# Shaping a nanobody against a receptor protein-tyrosine kinase

The target, a receptor protein-tyrosine kinase: LPTSVGGACVLPCLPAFINDPIFQLQGGKIPIRWTAPEAIAYRKFTSASDVWSYGVVMWEVMSYGERPYWDMSNQDVIKAIDEGYRLPPPMDCPVALHQLMLDCWQRERADRPKFGQIVNMLDKLIRNPNTLKRTGGETAV

The starting nanobody, numbered sequentially: QLQLVESGGGLVQAGGSMRLSCAASRNIENYLMGWHRQAPGKQRELVAKILLRLADYADSVKGRFTISRDNTKNTVYLQMNSLKVEDTAVYYCAAFDFDDDKDYWGQGTQVTVSS

Here is the predicted structure of the unmutated complex.
């Protein structure tokens, strides 16, 4: 409740007229850089939003732990993603693997691969060494 | 430091329309913006929110209310159609800053729907 008595809800109780904990909960505690845009906006956390997050983790791994979007602010990241920006291929990242990341980052949830499809695509990449060809065309392996 | 000022409230007959405005003191393009309301004796509740192009609404106002923004004027709007006596409340504009995790609130504007 918004009153002092209403501050006895499921969250730390504050005087009701100072803060709206629902607004804070909707915006706070979300790892913005790893979170699908609809999950940020609507708090709709689905397998499709998890797929987006998985794509960012793949990018992080292939970048040897670089921070996604580097020093961009969270608000700048949100805007950039909305405008169509996507993380570039990490150094020496196979072209096909970066394409899989881009597929995970489709704006429309329905266009993203399912996890089963991701596993199958990763399997195919491992079984065919030519698909591991790095960005820039160098065959190091 | 972000300041929000609501306007456009007043008295309206049931079935009528009204448009609320929320003027911000700075660029709000990347903020999560929203409208909340508090009826007498009731809890403040979320009415509508918008992030960039993505808008969402409370079930009680879906199809009747529309949130929009004009970034060139640093203003968020709430178009309220088919108003009901139950929509009578003080309406508050709110903003959430994803960079500092802080809420900003306006002072509120009264909307009174008479039957």
């Amino acid at each position: 409740l918004p009153t002092s008595v209403g501050g006895a809800c499921v969250l730390p109780c504050l005087p009701a007229f100072i803060n709206d904990p629902i607004f804070q909960l909707q915006g706070g505690k979300i790892p913005i850089r790893w979170t699908a845009p609809e999950a940020i906006a609507y708090r709709k956390f689905t397998s499709a939003s998890d797929v987006w997050s998985y794509g960012v983790v793949m990018w992080e791994v292939m970048s040897y732990g670089e921070r996604p979007y580097w020093d961009m602010s969270n608000q700048d990241v949100i805007k950039a993603i909305d405008e169509g920006y996507r993380l570039p291929p990490p150094m020496d990242c196979p072209v096909a693997l970066h394409q899989l990341m881009l597929d995970c980052w489709q704006r429309e949830r329905a266009d993203r691969p399912k996890f089963g499809q991701i596993v199958n695509m990763l399997d195919k990449l491992i079984r065919n060494p030519n698909t591991l060809k790095r960005t820039g065309g160098e065959t190091a392996v | 430091q972000l300041q929000l000022v609501e306007s456009g409230g007043g008295l309206v007959q049931a079935g009528g329309s009204m448009r609320l405005s929320c003027a911000a003191s700075r660029n709000i393009e990347n903020y999560l913006m929203g409208w909340h309301r508090q009826a007498p004796g009731k809890q403040r509740e979320l009415v509508a929110k918008i992030l960039l192009r993505l808008a969402d609404y409370a079930d009680s106002v879906k199809g009747r209310f529309t949130i929009s923004r004009d970034n060139t004027k640093n203003t968020v709007y709430l178009q309220m159609n088919s108003l009901k006596v139950e929509d009578t409340a003080v309406y508050y504009c709110a903003a959430f800053d994803f960079d500092d995790d802080k809420d900003y609130w306006g002072q509120g504007t009264q909307v009174t729907v008479s039957s």

None of these binders has been made or measured, and all structures and outcomes are computed predictions.

## CDR1 and CDR2

Q: The starting design, our first incumbent, has no reliable pose, so its contacts are unknown. What's the verdict on phenylalanine in place of its Tyr31?

A: Unfavourable, with weaker predicted binding. The pose stays uncertain and offers no explanation.

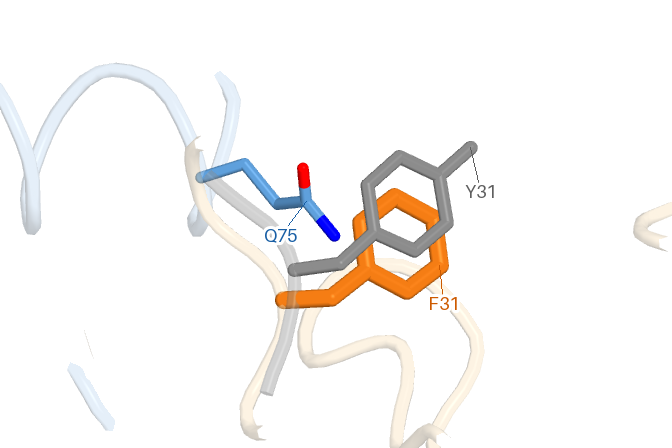
Phenylalanine (orange) in place of binder Tyr31 (gray), with target Gln75 (blue). These views use one predicted model apiece and draw its polar contacts as dashes; the discussion ignores those that don't recur across predictions.

Q: With phenylalanine in place of Leu54, is the nanobody a poorer binder than the incumbent?

A: No, it is predicted to bind better and becomes the incumbent. A credible pose appears, with Phe54 against target Pro37, Glu38, Ala41 and Tyr42. The broad ring probably anchors it on this helix.

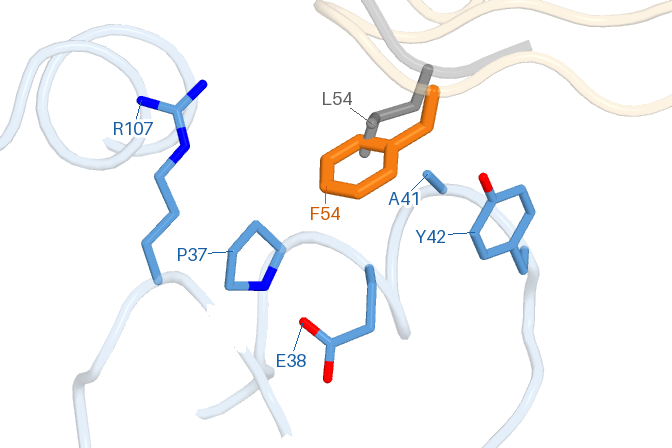
Phenylalanine in place of Leu54, with target Pro37, Glu38, Ala41, Tyr42 and Arg107.

Q: Binder Asn30 rests against target Gln75 and Lys79. How does valine in its place stack up?

A: Far ahead in predicted binding, and the swap is kept. Val30 retains both neighbours and adds target Ile78, which plausibly suits a compact hydrophobic group. The pose shifts: binder Lys49 and Asp97 gain hydrogen bonds to the target's Tyr42 backbone and Gln75 respectively, while binder Phe98 and Asp99 give up some contacts.

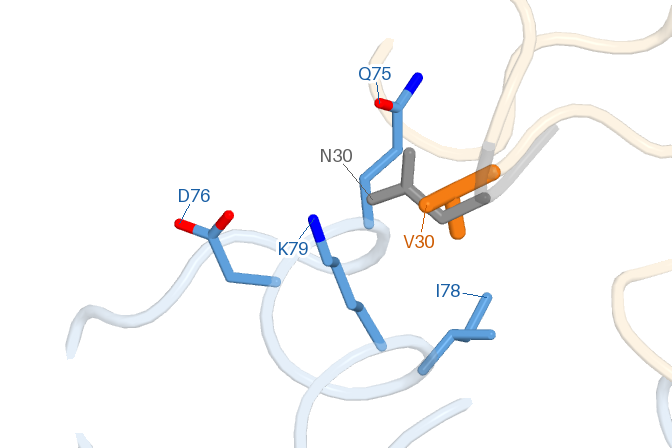
Valine in place of Asn30, with target Gln75, Asp76, Ile78 and Lys79.

## The CDR3 loop

Q: Binder Asp101 makes no lasting target contact. What is the net effect of asparagine in its place?

A: Essentially none on predicted binding, so the incumbent stays. The pose moves, but asparagine finds no steady partner either.

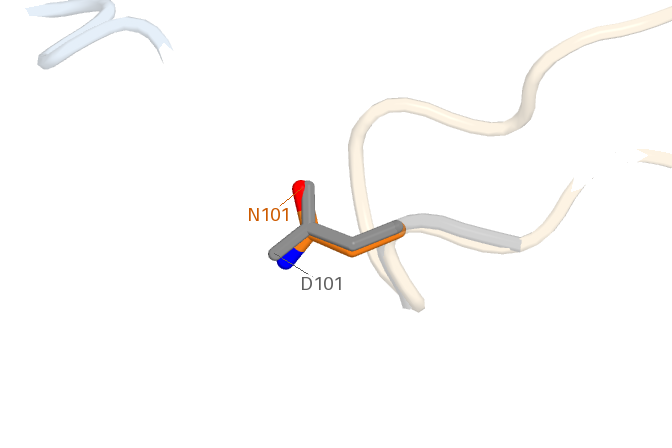
Asparagine in place of Asp101, with the old binder overlaid on the new pose and no target residue near enough to draw.

Q: Binder Phe96 lies against target Gln24. What outcome is expected from glutamine in its place?

A: Binding is likely impaired. Gln96 touches target Phe23 and hydrogen-bonds to target Arg43, which apparently cannot repay the loss of the ring.

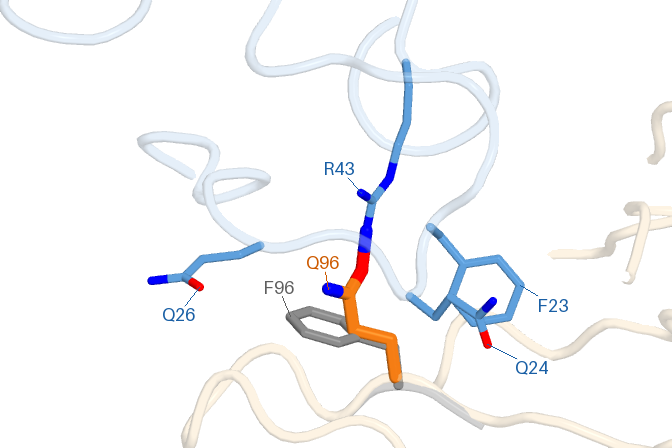
Glutamine in place of Phe96, with target Phe23, Gln24, Gln26 and Arg43.

Q: Binder Phe98 nestles among target Ile32, Ile40 and Ile78, its backbone bonded to target Asn74. What's the verdict on asparagine in its place?

A: Very unfavourable, with much weaker predicted binding. Asn98 adds a backbone hydrogen bond to target Gln75 but loses Ile40, and binder Val30 and Asp97 also lose contacts. A small polar group probably covers these isoleucines poorly.

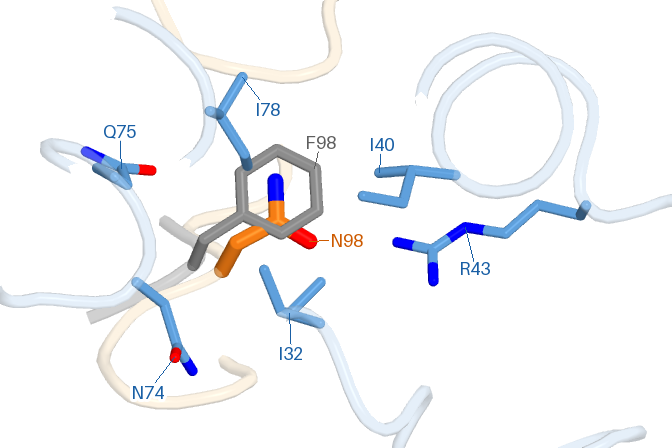
Asparagine in place of Phe98, with target Ile32, Ile40, Arg43, Asn74, Gln75 and Ile78.

Q: Does isoleucine in place of the nanobody's unengaged Asp101 make a poorer binder?

A: Yes, it is predicted to be poorer. Ile101 only grazes target Ile18, and the pose shifts, bringing other binder residues against target Leu14, Ala16 and Phe17. These gains do not explain the decline.

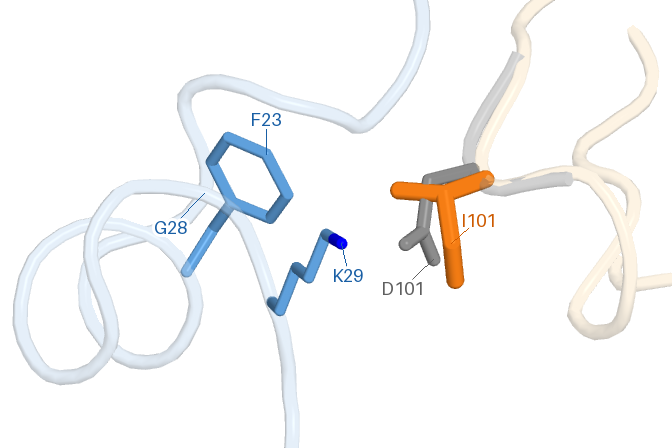
Isoleucine in place of Asp101, the old binder overlaid on the new pose, with target Phe23, Gly28 and Lys29.

## CDR1 and the ends of CDR3

Q: Binder Val30 touches target Gln75, Ile78 and Lys79, while binder Asp103 brushes target Phe23 and Gln24. How does a trial with arginine in place of Val30 and threonine in place of Asp103 compare?

A: Far behind the incumbent in predicted binding. No reliable pose remains. Arginine may be repelled by Lys79, but neither swap can be blamed alone.

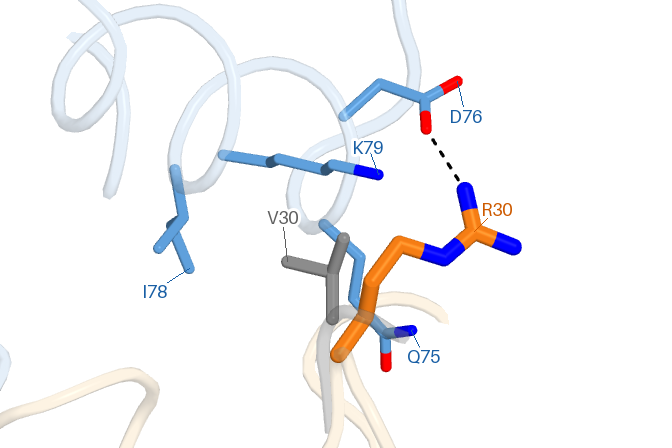
Arginine in place of Val30, with target Gln75, Asp76, Ile78 and Lys79.

Q: Binder Ala95 has no steady target partner. What is the net effect of histidine in its place?

A: A large loss in predicted binding. His95 has no partner either, yet contacts rearrange elsewhere, and binder Asp99 lets go of target Gln75. The added bulk may disturb the loop's base.

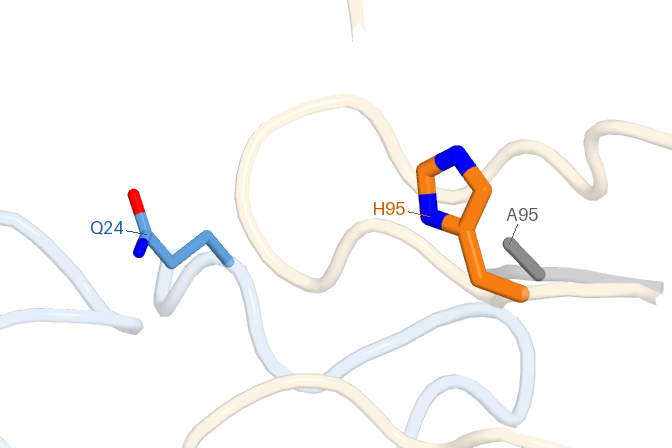
Histidine in place of Ala95, with target Gln24.

Q: Binder Glu29 forms a salt bridge with target Lys79, on the helix where binder Val30 sits. What should we expect from aspartate in place of Glu29 plus methionine in place of Val30?

A: Binding is expected to be greatly impaired. The pose shifts, and Met30 keeps valine's partners while Asp29 loses Lys79. The shorter acid may not reach, though this trial cannot separate the swaps.

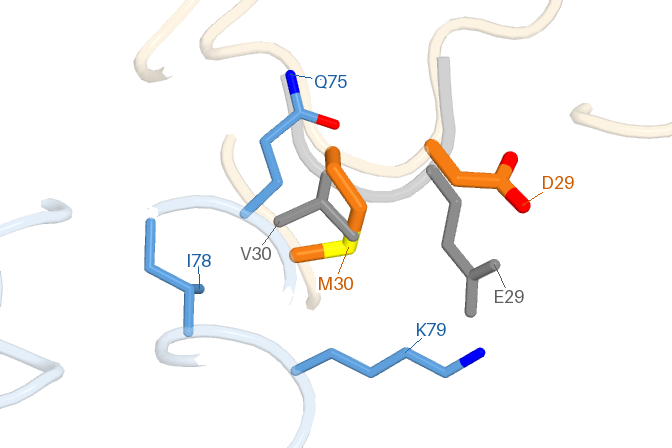
Methionine in place of Val30 and aspartate in place of Glu29, with target Gln75, Ile78 and Lys79.

## Along the target helix from Asn74 to Asp82

Q: Binder Arg53 forms a salt bridge with target Asp82 but lies near the target's positive Arg107. What's the verdict on tryptophan in its place?

A: Strongly unfavourable for predicted binding. Trp53 leans on both residues but cannot pair charges. The salt bridge seems to matter more than relief from repulsion.

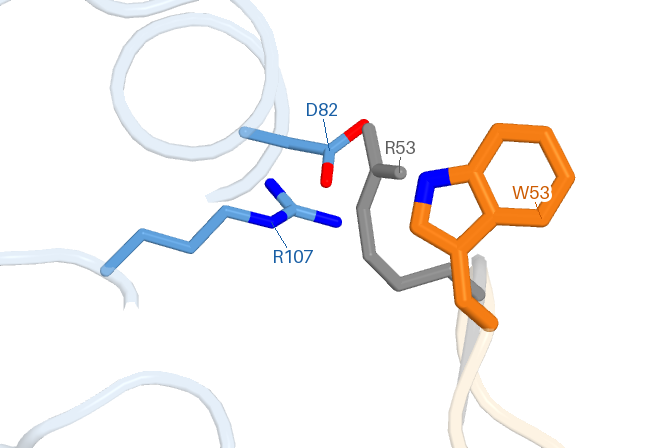
Tryptophan in place of Arg53, with target Asp82 and Arg107.

Q: Binder Asp99 hydrogen-bonds to the backbone of target Asn74 and Gln75. Does threonine in its place give a poorer binder?

A: Yes, by prediction. Thr99 merely skims target Ser73 and Gln75, although binder Val30 gains a backbone bond to Gln75. Aspartate probably fits better because the start of a helix offers free backbone NH groups to its negative charge.

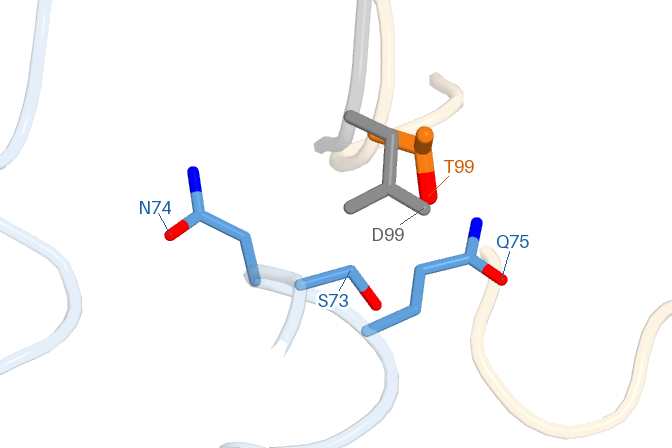
Threonine in place of Asp99, with target Ser73, Asn74 and Gln75.

Q: How does leucine in place of binder Val30, which meets target Gln75, Ile78 and Lys79, stack up against the incumbent?

A: Behind it in modelled binding. Leu30 misses Ile78, and binder Glu29 no longer lies snugly against Lys79. Shape appears to matter as well as hydrophobicity.

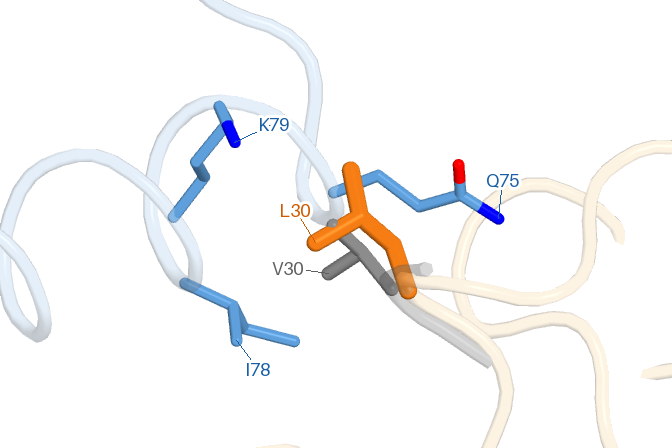
Leucine in place of Val30, with target Gln75, Ile78 and Lys79.

## Around target Gln75 and Tyr42

Q: Binder Tyr31 grazes target Gln75, and binder Ala55 grazes target Tyr42. What is the net effect of phenylalanine in place of Tyr31 with isoleucine in place of Ala55?

A: A gain in predicted binding, and both swaps join the incumbent. Both contacts stay faint, and binder Lys49 loses its packing against Tyr42, so the contacts leave the gain unexplained. Phe31 alone fares worse in the starting design, but that different background cannot establish Ile55 as the cause.

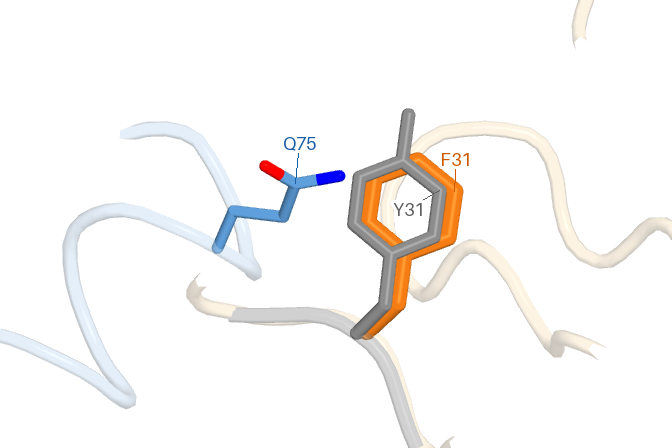
Phenylalanine in place of Tyr31, with target Gln75.

Q: In this new incumbent, Val30 still meets target Gln75, Ile78 and Lys79. What is expected of leucine in its place now?

A: Binding is again predicted to suffer. Leu30 misses Ile78, and binder Glu29 loses both its packing and its salt bridge with Lys79, reinforcing the case for valine's shape.

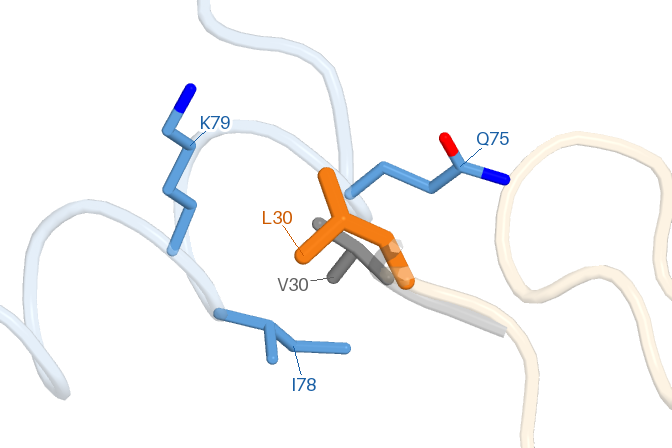
Leucine in place of Val30, with target Gln75, Ile78 and Lys79.

Q: Binder Asp97 hydrogen-bonds to target Gln75. What's the verdict on threonine in its place?

A: Unfavourable, with weaker computed binding. Thr97 bonds to Gln75 through its own backbone instead, and binder Asp99 switches from Gln75's backbone to its side chain. This network seems less effective, even with binder Phe31 now against Gln75.

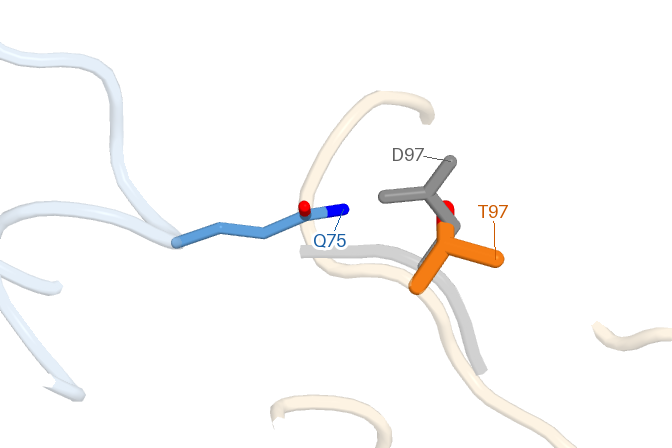
Threonine in place of Asp97, with target Gln75.

Q: Binder Lys49 hydrogen-bonds to the backbone of target Tyr42. Does leucine in its place make a poorer binder?

A: No, the prediction is about equivalent, and the incumbent stays. Leu49 rests against Tyr42 while the backbone of binder Ile55 bonds to it, perhaps an even trade.

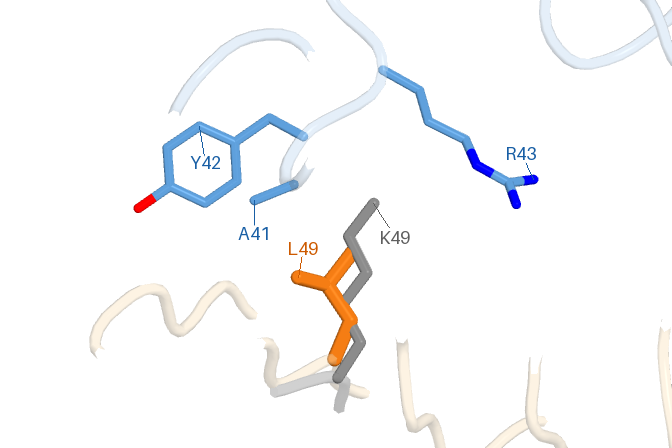
Leucine in place of Lys49, with target Ala41, Tyr42 and Arg43.

## The whole interface

The best design carries Val30, Phe31, Phe54 and Ile55, and is predicted to bind far better than the start: QLQLVESGGGLVQAGGSMRLSCAASRNIEVFLMGWHRQAPGKQRELVAKILLRFIDYADSVKGRFTISRDNTKNTVYLQMNSLKVEDTAVYYCAAFDFDDDKDYWGQGTQVTVSS

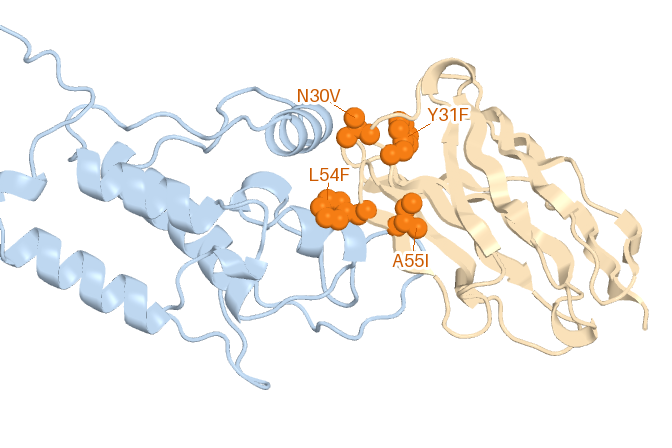
The final complex, with the target pale blue, the binder pale orange and side chains that differ from the start as orange spheres.

The predictions favour hydrophobic anchors of the right shape on the binder: phenylalanine at 54 for the target's Pro37 to Tyr42 helix, phenylalanine at 98 for its isoleucine cluster, and compact valine at 30 for its Ile78. They also prefer phenylalanine to glutamine at 96, beside target Phe23 and Gln24, and support Phe31 and Ile55 as a pair.

Around these anchors, they favour charged binder residues with specific partners: Arg53 for target Asp82, Asp97 for target Gln75, Asp99 for the target backbone at Asn74 and Gln75, and, less certainly, Glu29 for target Lys79.

In the binder, leucine at 49 and asparagine at 101 appear tolerated. The predictions argue against longer side chains at 30, bulk at 95, isoleucine at 101, polar replacements for the CDR3 rings, and giving up the charges at 53, 97 or 99.